# A nanobody against an anti-sigma factor antagonist

Our target is an anti-sigma factor antagonist from Chloroflexota, or possibly one domain of it. The site we are looking at is mostly helical, a hydrophobic surface bordered by charged side chains.

The target sequence: MAAANIVVNVRQISTKVGIIDIQGEVSASAEKALMDAYAQIGIASTRVIILNFTQMGYMNSSGIGLLVTLLIRVNRQKQHLQAYGLSEHYQQIFKLTRLSDVIHLYATEQDALQVAHTL

The starting nanobody: QVQLVETGGGLVQPGGSLKLSCAASGSVSSMLLLGWYRQAPGKQRELVATMNSGGYIDSEDSVKGRFTISRDNAKNTVYLQMNSLKPEDTAVYYCNAILLIGRLLWYWGQGTQVTVSS

Numbering runs sequentially along each chain and follows no antibody scheme. Nothing here is measured; every structure and every effect is a prediction. We compare each variant with the parent sequence, meaning the best design so far, and mutations are always in the nanobody.

## The CDR loops

We begin with L33Y in CDR1. The starting design has no reliable placement on the target, so we cannot say what this leucine touches. Under L33Y, the interface is predicted to become weaker. The variant is just as hard to place, which leaves the cause open.

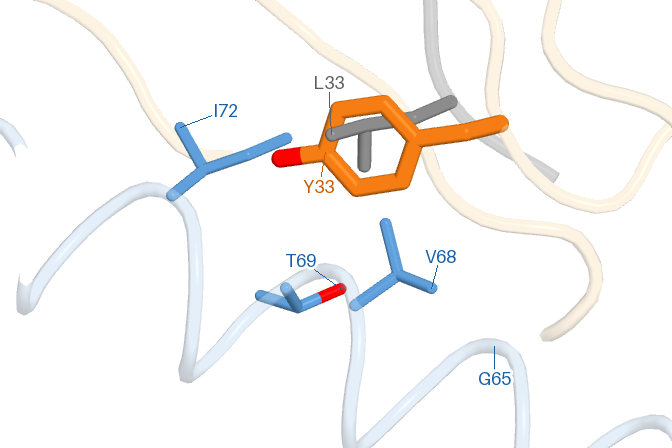
L33Y near target G65, V68, T69 and I72, with the old side chain gray, the new one orange and target residues blue. These views use one predicted model apiece and draw its polar contacts as dashes; the text counts only contacts that most of the models share.

Next, Y56R trades a CDR2 aromatic, its partners unknown, for a positive charge. There is reason to expect that binding stays about the same. Neither version docks convincingly, so we learn little and keep the tyrosine.

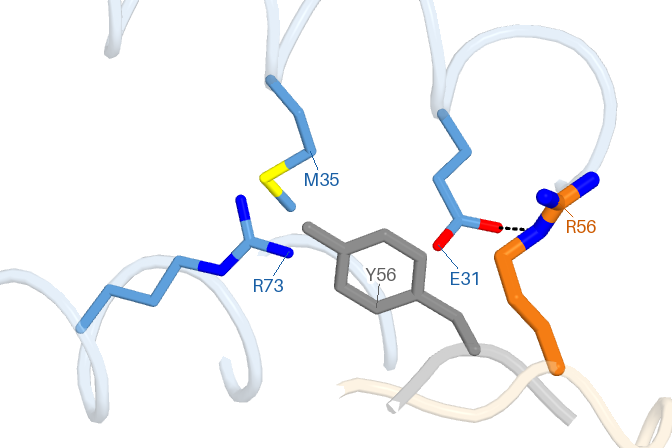
Y56R near target E31, M35 and R73.

G102A adds a methyl group in CDR3, again with no known contacts to start from. Per the model, it probably impairs recognition. The placement remains uncertain, but glycine permits backbone angles that this loop may need.

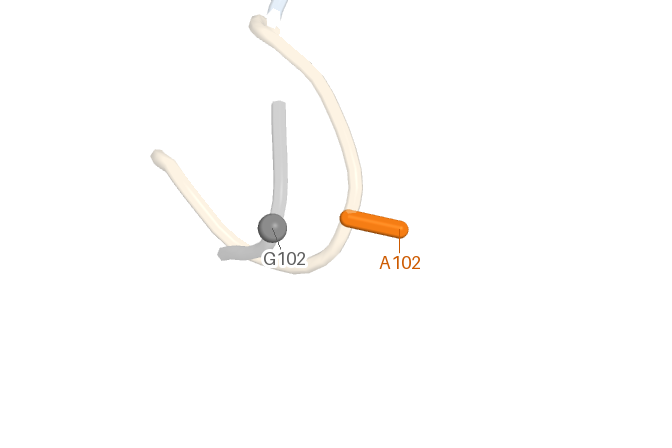
G102A, with no target residue close enough to draw.

Now we pair L32E in CDR1 with R103Y in CDR3, neither of which has established partners. So, this variant versus the parent sequence: the variant is predicted to bind more weakly. Without a trustworthy complex, we cannot divide the blame.

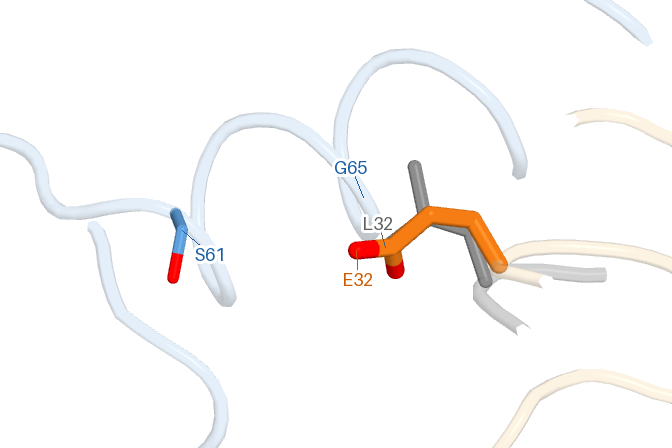
L32E near target S61 and G65.

L105V shortens a CDR3 leucine whose surroundings are likewise unresolved. When it is introduced, predicted binding improves, and we carry it forward. The nanobody now has a defined position, yet V105 makes no consistent contact with the target. Perhaps the beta-branched side chain helps shape the loop.

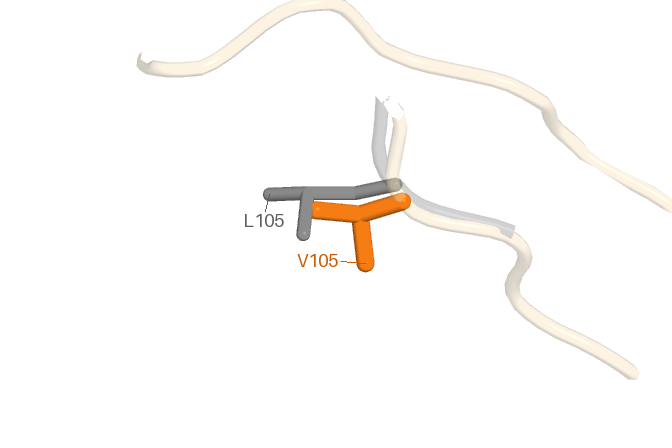
L105V, with no target residue close enough to draw.

L100F enlarges a CDR3 leucine that rests against target I64 and T97. Under this mutation, the modelled interface becomes much weaker, and the defined placement disappears. Both side chains are hydrophobic, so the likely issue is shape: a rigid ring may not fit where leucine does.

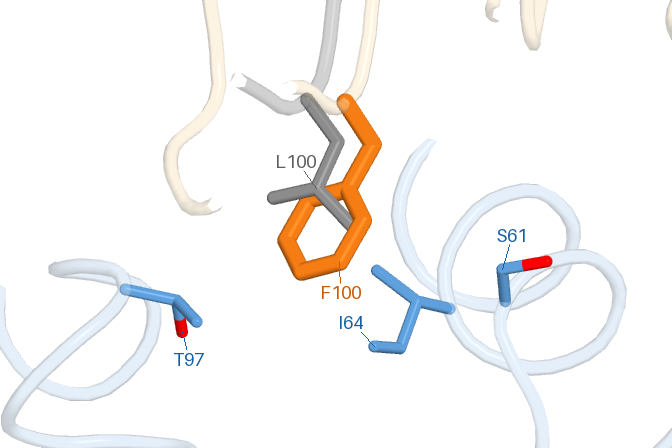
L100F near target S61, I64 and T97.

## CDR1 and CDR2 along the helices

G54S changes a CDR2 glycine with no lasting target contact. There is reason to expect that it makes binding much stronger, and it joins the parent sequence. The new hydroxyl hydrogen-bonds to target E31. Further along, target R76 gains a hydrogen bond with the nanobody's S59 backbone and a salt bridge with its D61, although nanobody K64 also brings a like charge close. Anchoring one end of CDR2 plausibly seats the whole stretch.

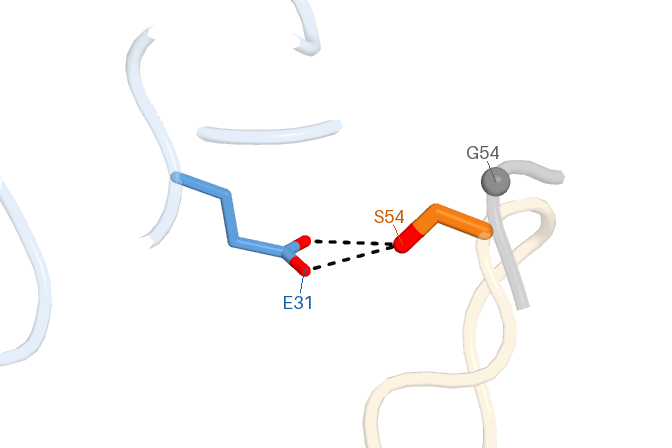
G54S beside target E31.

L33V shortens the leucine lying across target V68, T69 and I72. Per the model, it probably impairs recognition. Valine reaches only I72, which suggests that it is too short to cover this patch.

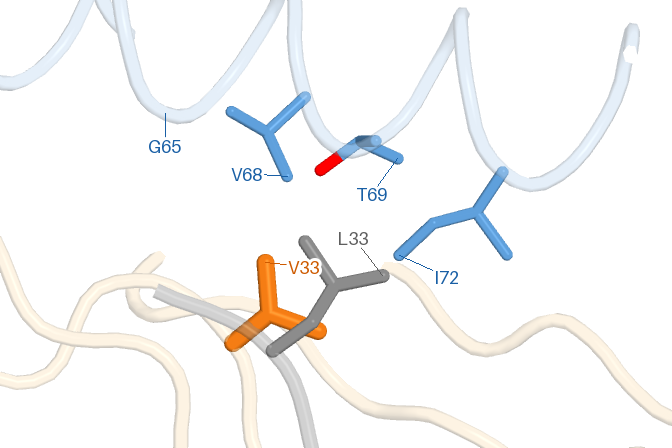
L33V near target G65, V68, T69 and I72.

S59Y replaces the serine whose backbone hydrogen-bonds to target R76. So, against the parent sequence, the variant is expected to bind far more weakly. Tyrosine only grazes R76, and nanobody D61 loses its salt bridge as K64 also moves away. The large ring may be disturbing this segment.

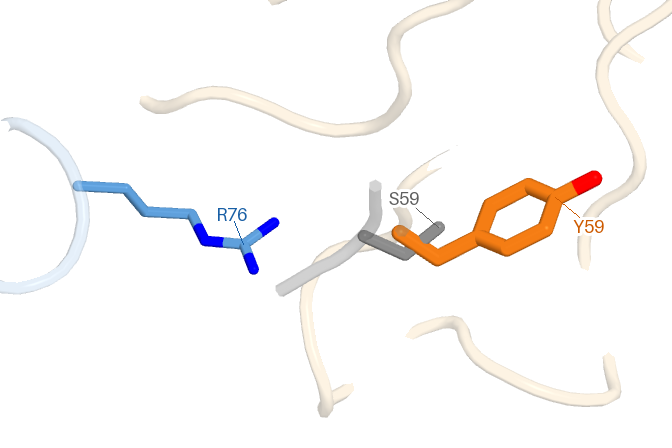
S59Y beside target R76.

S30G and L34M arrive together in CDR1, at positions with no regular hold on the target. When they are introduced, predicted binding improves, and both stay. Neither new residue engages the target, and nanobody L33 actually loses touch with target T69 and I72. The contacts do not explain the gain, and we cannot credit either mutation alone.

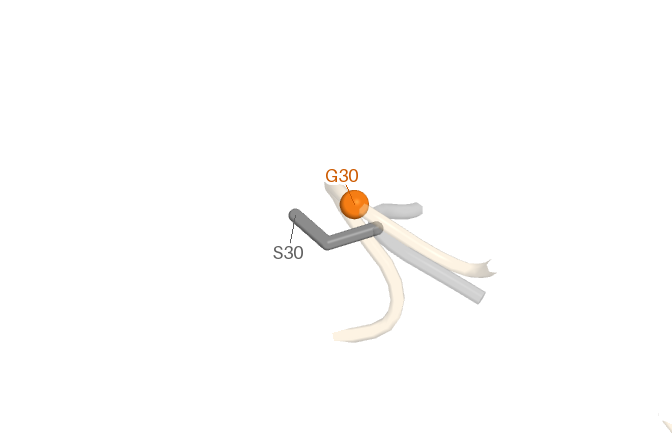
S30G, with no target residue close enough to draw.

N52Q lengthens a CDR2 asparagine that hydrogen-bonds to target E31 and T69. Under this mutation, the predicted interface becomes far weaker. Glutamine keeps the T69 bond and meets target L66, but lets go of E31. Nanobody L47 and D58 pick up target I72 and T69 respectively, while S59 and D61 lose their bonds to R76. One extra methylene seems enough to shift the binder.

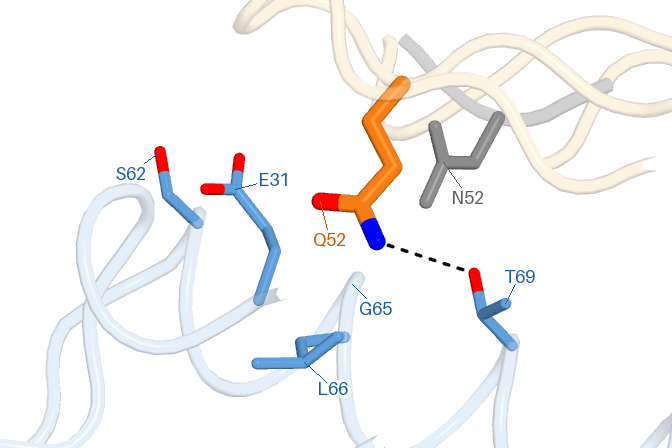
N52Q among target E31, S62, G65, L66 and T69.

## The hydrophobic patch around target V68

Now take L33G with L104Y. L33 touches target V68, while L104, in CDR3, nestles against V68 and L99 and shares a backbone-to-backbone hydrogen bond with T97. There is reason to expect that the pair makes binding much weaker. The model can no longer settle on a complex. Removing one leucine and enlarging the other could each spoil the fit.

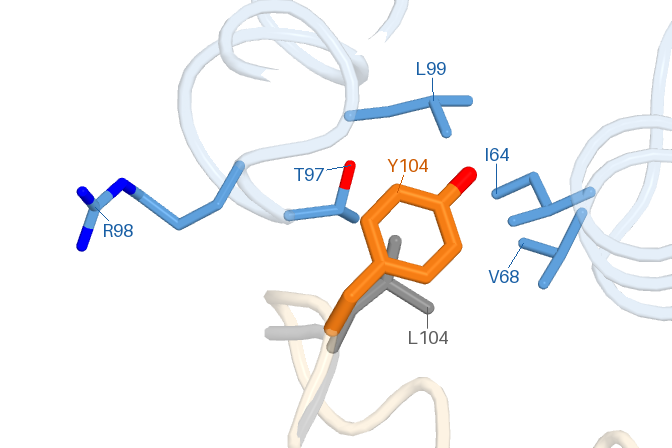
L104Y, laid onto the parent sequence's pose, near target I64, V68, T97, R98 and L99.

L104S changes only that CDR3 leucine, with its hold on target V68, L99 and T97. Per the model, it probably impairs recognition severely, and again no reliable placement emerges. Serine could in principle make the same backbone bond, so the hydrophobic side chain is probably what holds the loop there.

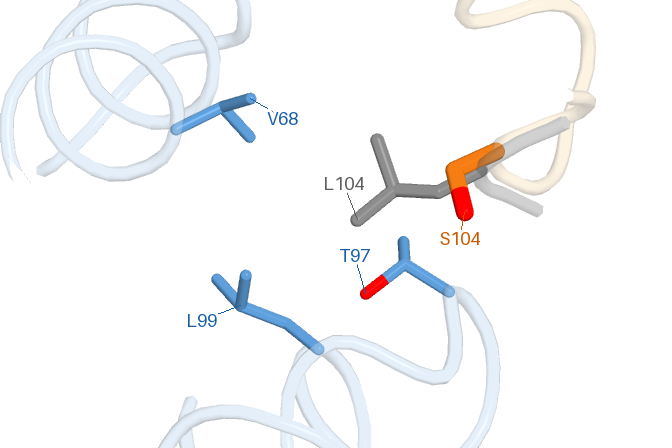
L104S, laid onto the parent sequence's pose, near target V68, T97 and L99.

## The edges of the site

Y56F comes with G102D. Y56 lies against target E31, M35 and T69 and hydrogen-bonds to R73, while G102 only brushes L96 and T97. So, against the parent sequence, we expect this variant to bind far more weakly. Phenylalanine keeps the packing but lacks the hydroxyl for R73, and aspartate gains nothing. Nanobody L33 recovers target T69, but S59 and D61 release R76. Either mutation could be responsible.

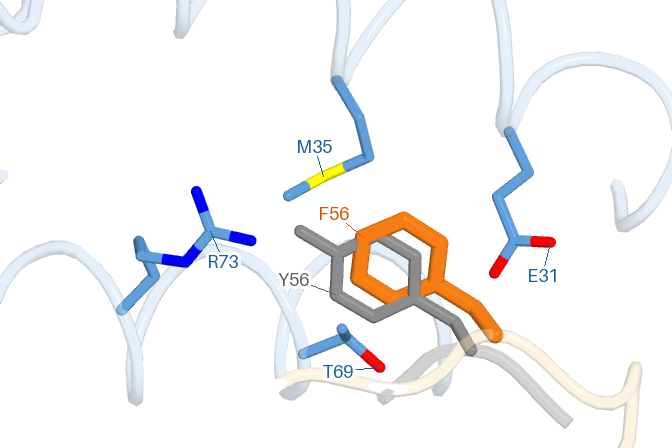
Y56F among target E31, M35, T69 and R73.

S54Y replaces the serine that hydrogen-bonds to target E31. When it is introduced, predicted binding is greatly weakened. The ring lies against target A28, E31 and L66, and nanobody L33 regains I72. But neither position 54 nor N52 now bonds to E31, and S59 and D61 lose R76. Added surface apparently cannot replace well-aimed polar contacts.

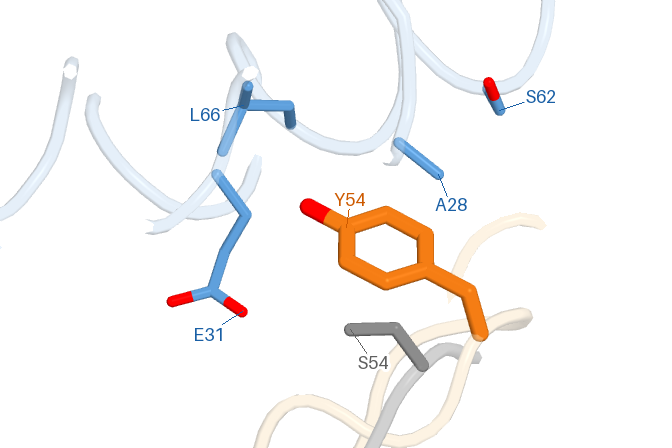
S54Y near target A28, E31, S62 and L66.

With S59I we return to the serine whose backbone bonds to target R76. Under this mutation, the modelled interface is neither clearly stronger nor weaker, so serine stays. Isoleucine hardly reaches R76, and nanobody K64 moves away, but the D61 salt bridge survives. Compare that with tyrosine, and we can infer that the salt bridge matters more than the backbone bond.

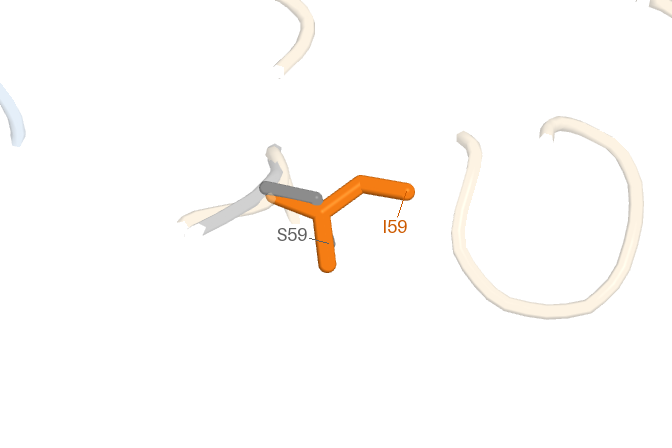
S59I, with no target residue close enough to draw.

G102Y puts a ring on the glycine that skims target L96 and T97. There is reason to expect weaker binding. Tyrosine makes no more contact than glycine, and nanobody D58 slips off target R73. Together with the alanine result, this suggests that the loop prefers glycine's flexibility.

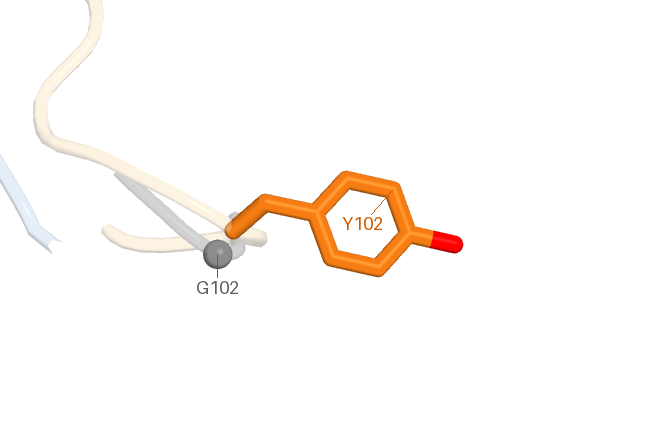
G102Y, with no target residue close enough to draw.

L32S and S59D alter a leucine covering target G65 and V68 and the serine bonded to R76. Per the model, the pair probably impairs recognition badly, leaving no dependable complex. Lost hydrophobic cover is a plausible cause, but we cannot separate it from the added charge.

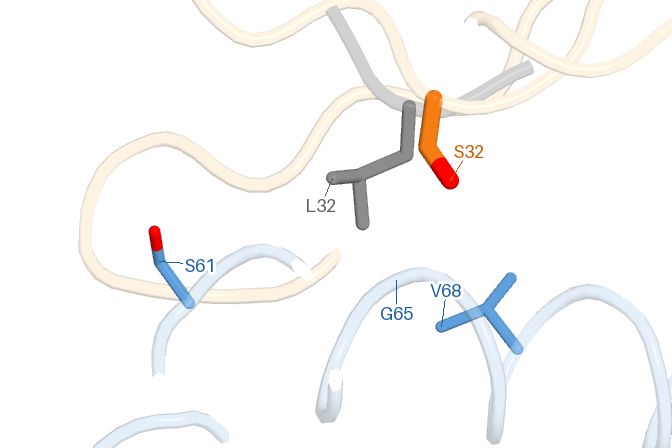
L32S near target S61, G65 and V68.

## The whole interface

Our best design carries S30G, L34M, G54S and L105V. It is predicted to bind far better than the start, with a confidently modelled interface.

Its sequence: QVQLVETGGGLVQPGGSLKLSCAASGSVSGMLLMGWYRQAPGKQRELVATMNSSGYIDSEDSVKGRFTISRDNAKNTVYLQMNSLKPEDTAVYYCNAILLIGRLVWYWGQGTQVTVSS

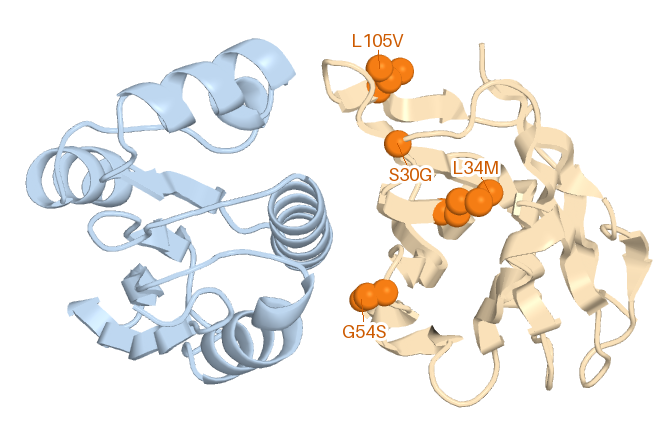
The final complex, with the target pale blue, the nanobody pale orange and side chains that differ from the start as orange spheres.

So what does this target want? The predictions favor medium-sized aliphatic side chains over its hydrophobic center. Nanobody L32, L33, I98, L100 and L104 together cover target I64, G65, V68, I72, T97 and L99, with R103 alongside T97 and R98. They disfavor an aromatic at 33 or 100, valine at 33 and serine at 104.

At the polar edge, the predictions favor short hydrogen-bonding side chains facing target E31, namely nanobody N52 and S54, with Y56 reaching target R73. Target R76 is met by the nanobody's acidic D58 and D61, and the D61 salt bridge disappears in several of the poorest variants.

Away from direct contact, they favor valine at 105, the G30 and M34 pair, and glycine at 102. Above all, they argue against extra bulk at 52 or 54 and against tyrosine at 59, which all appear to pull the binder away from its polar anchors.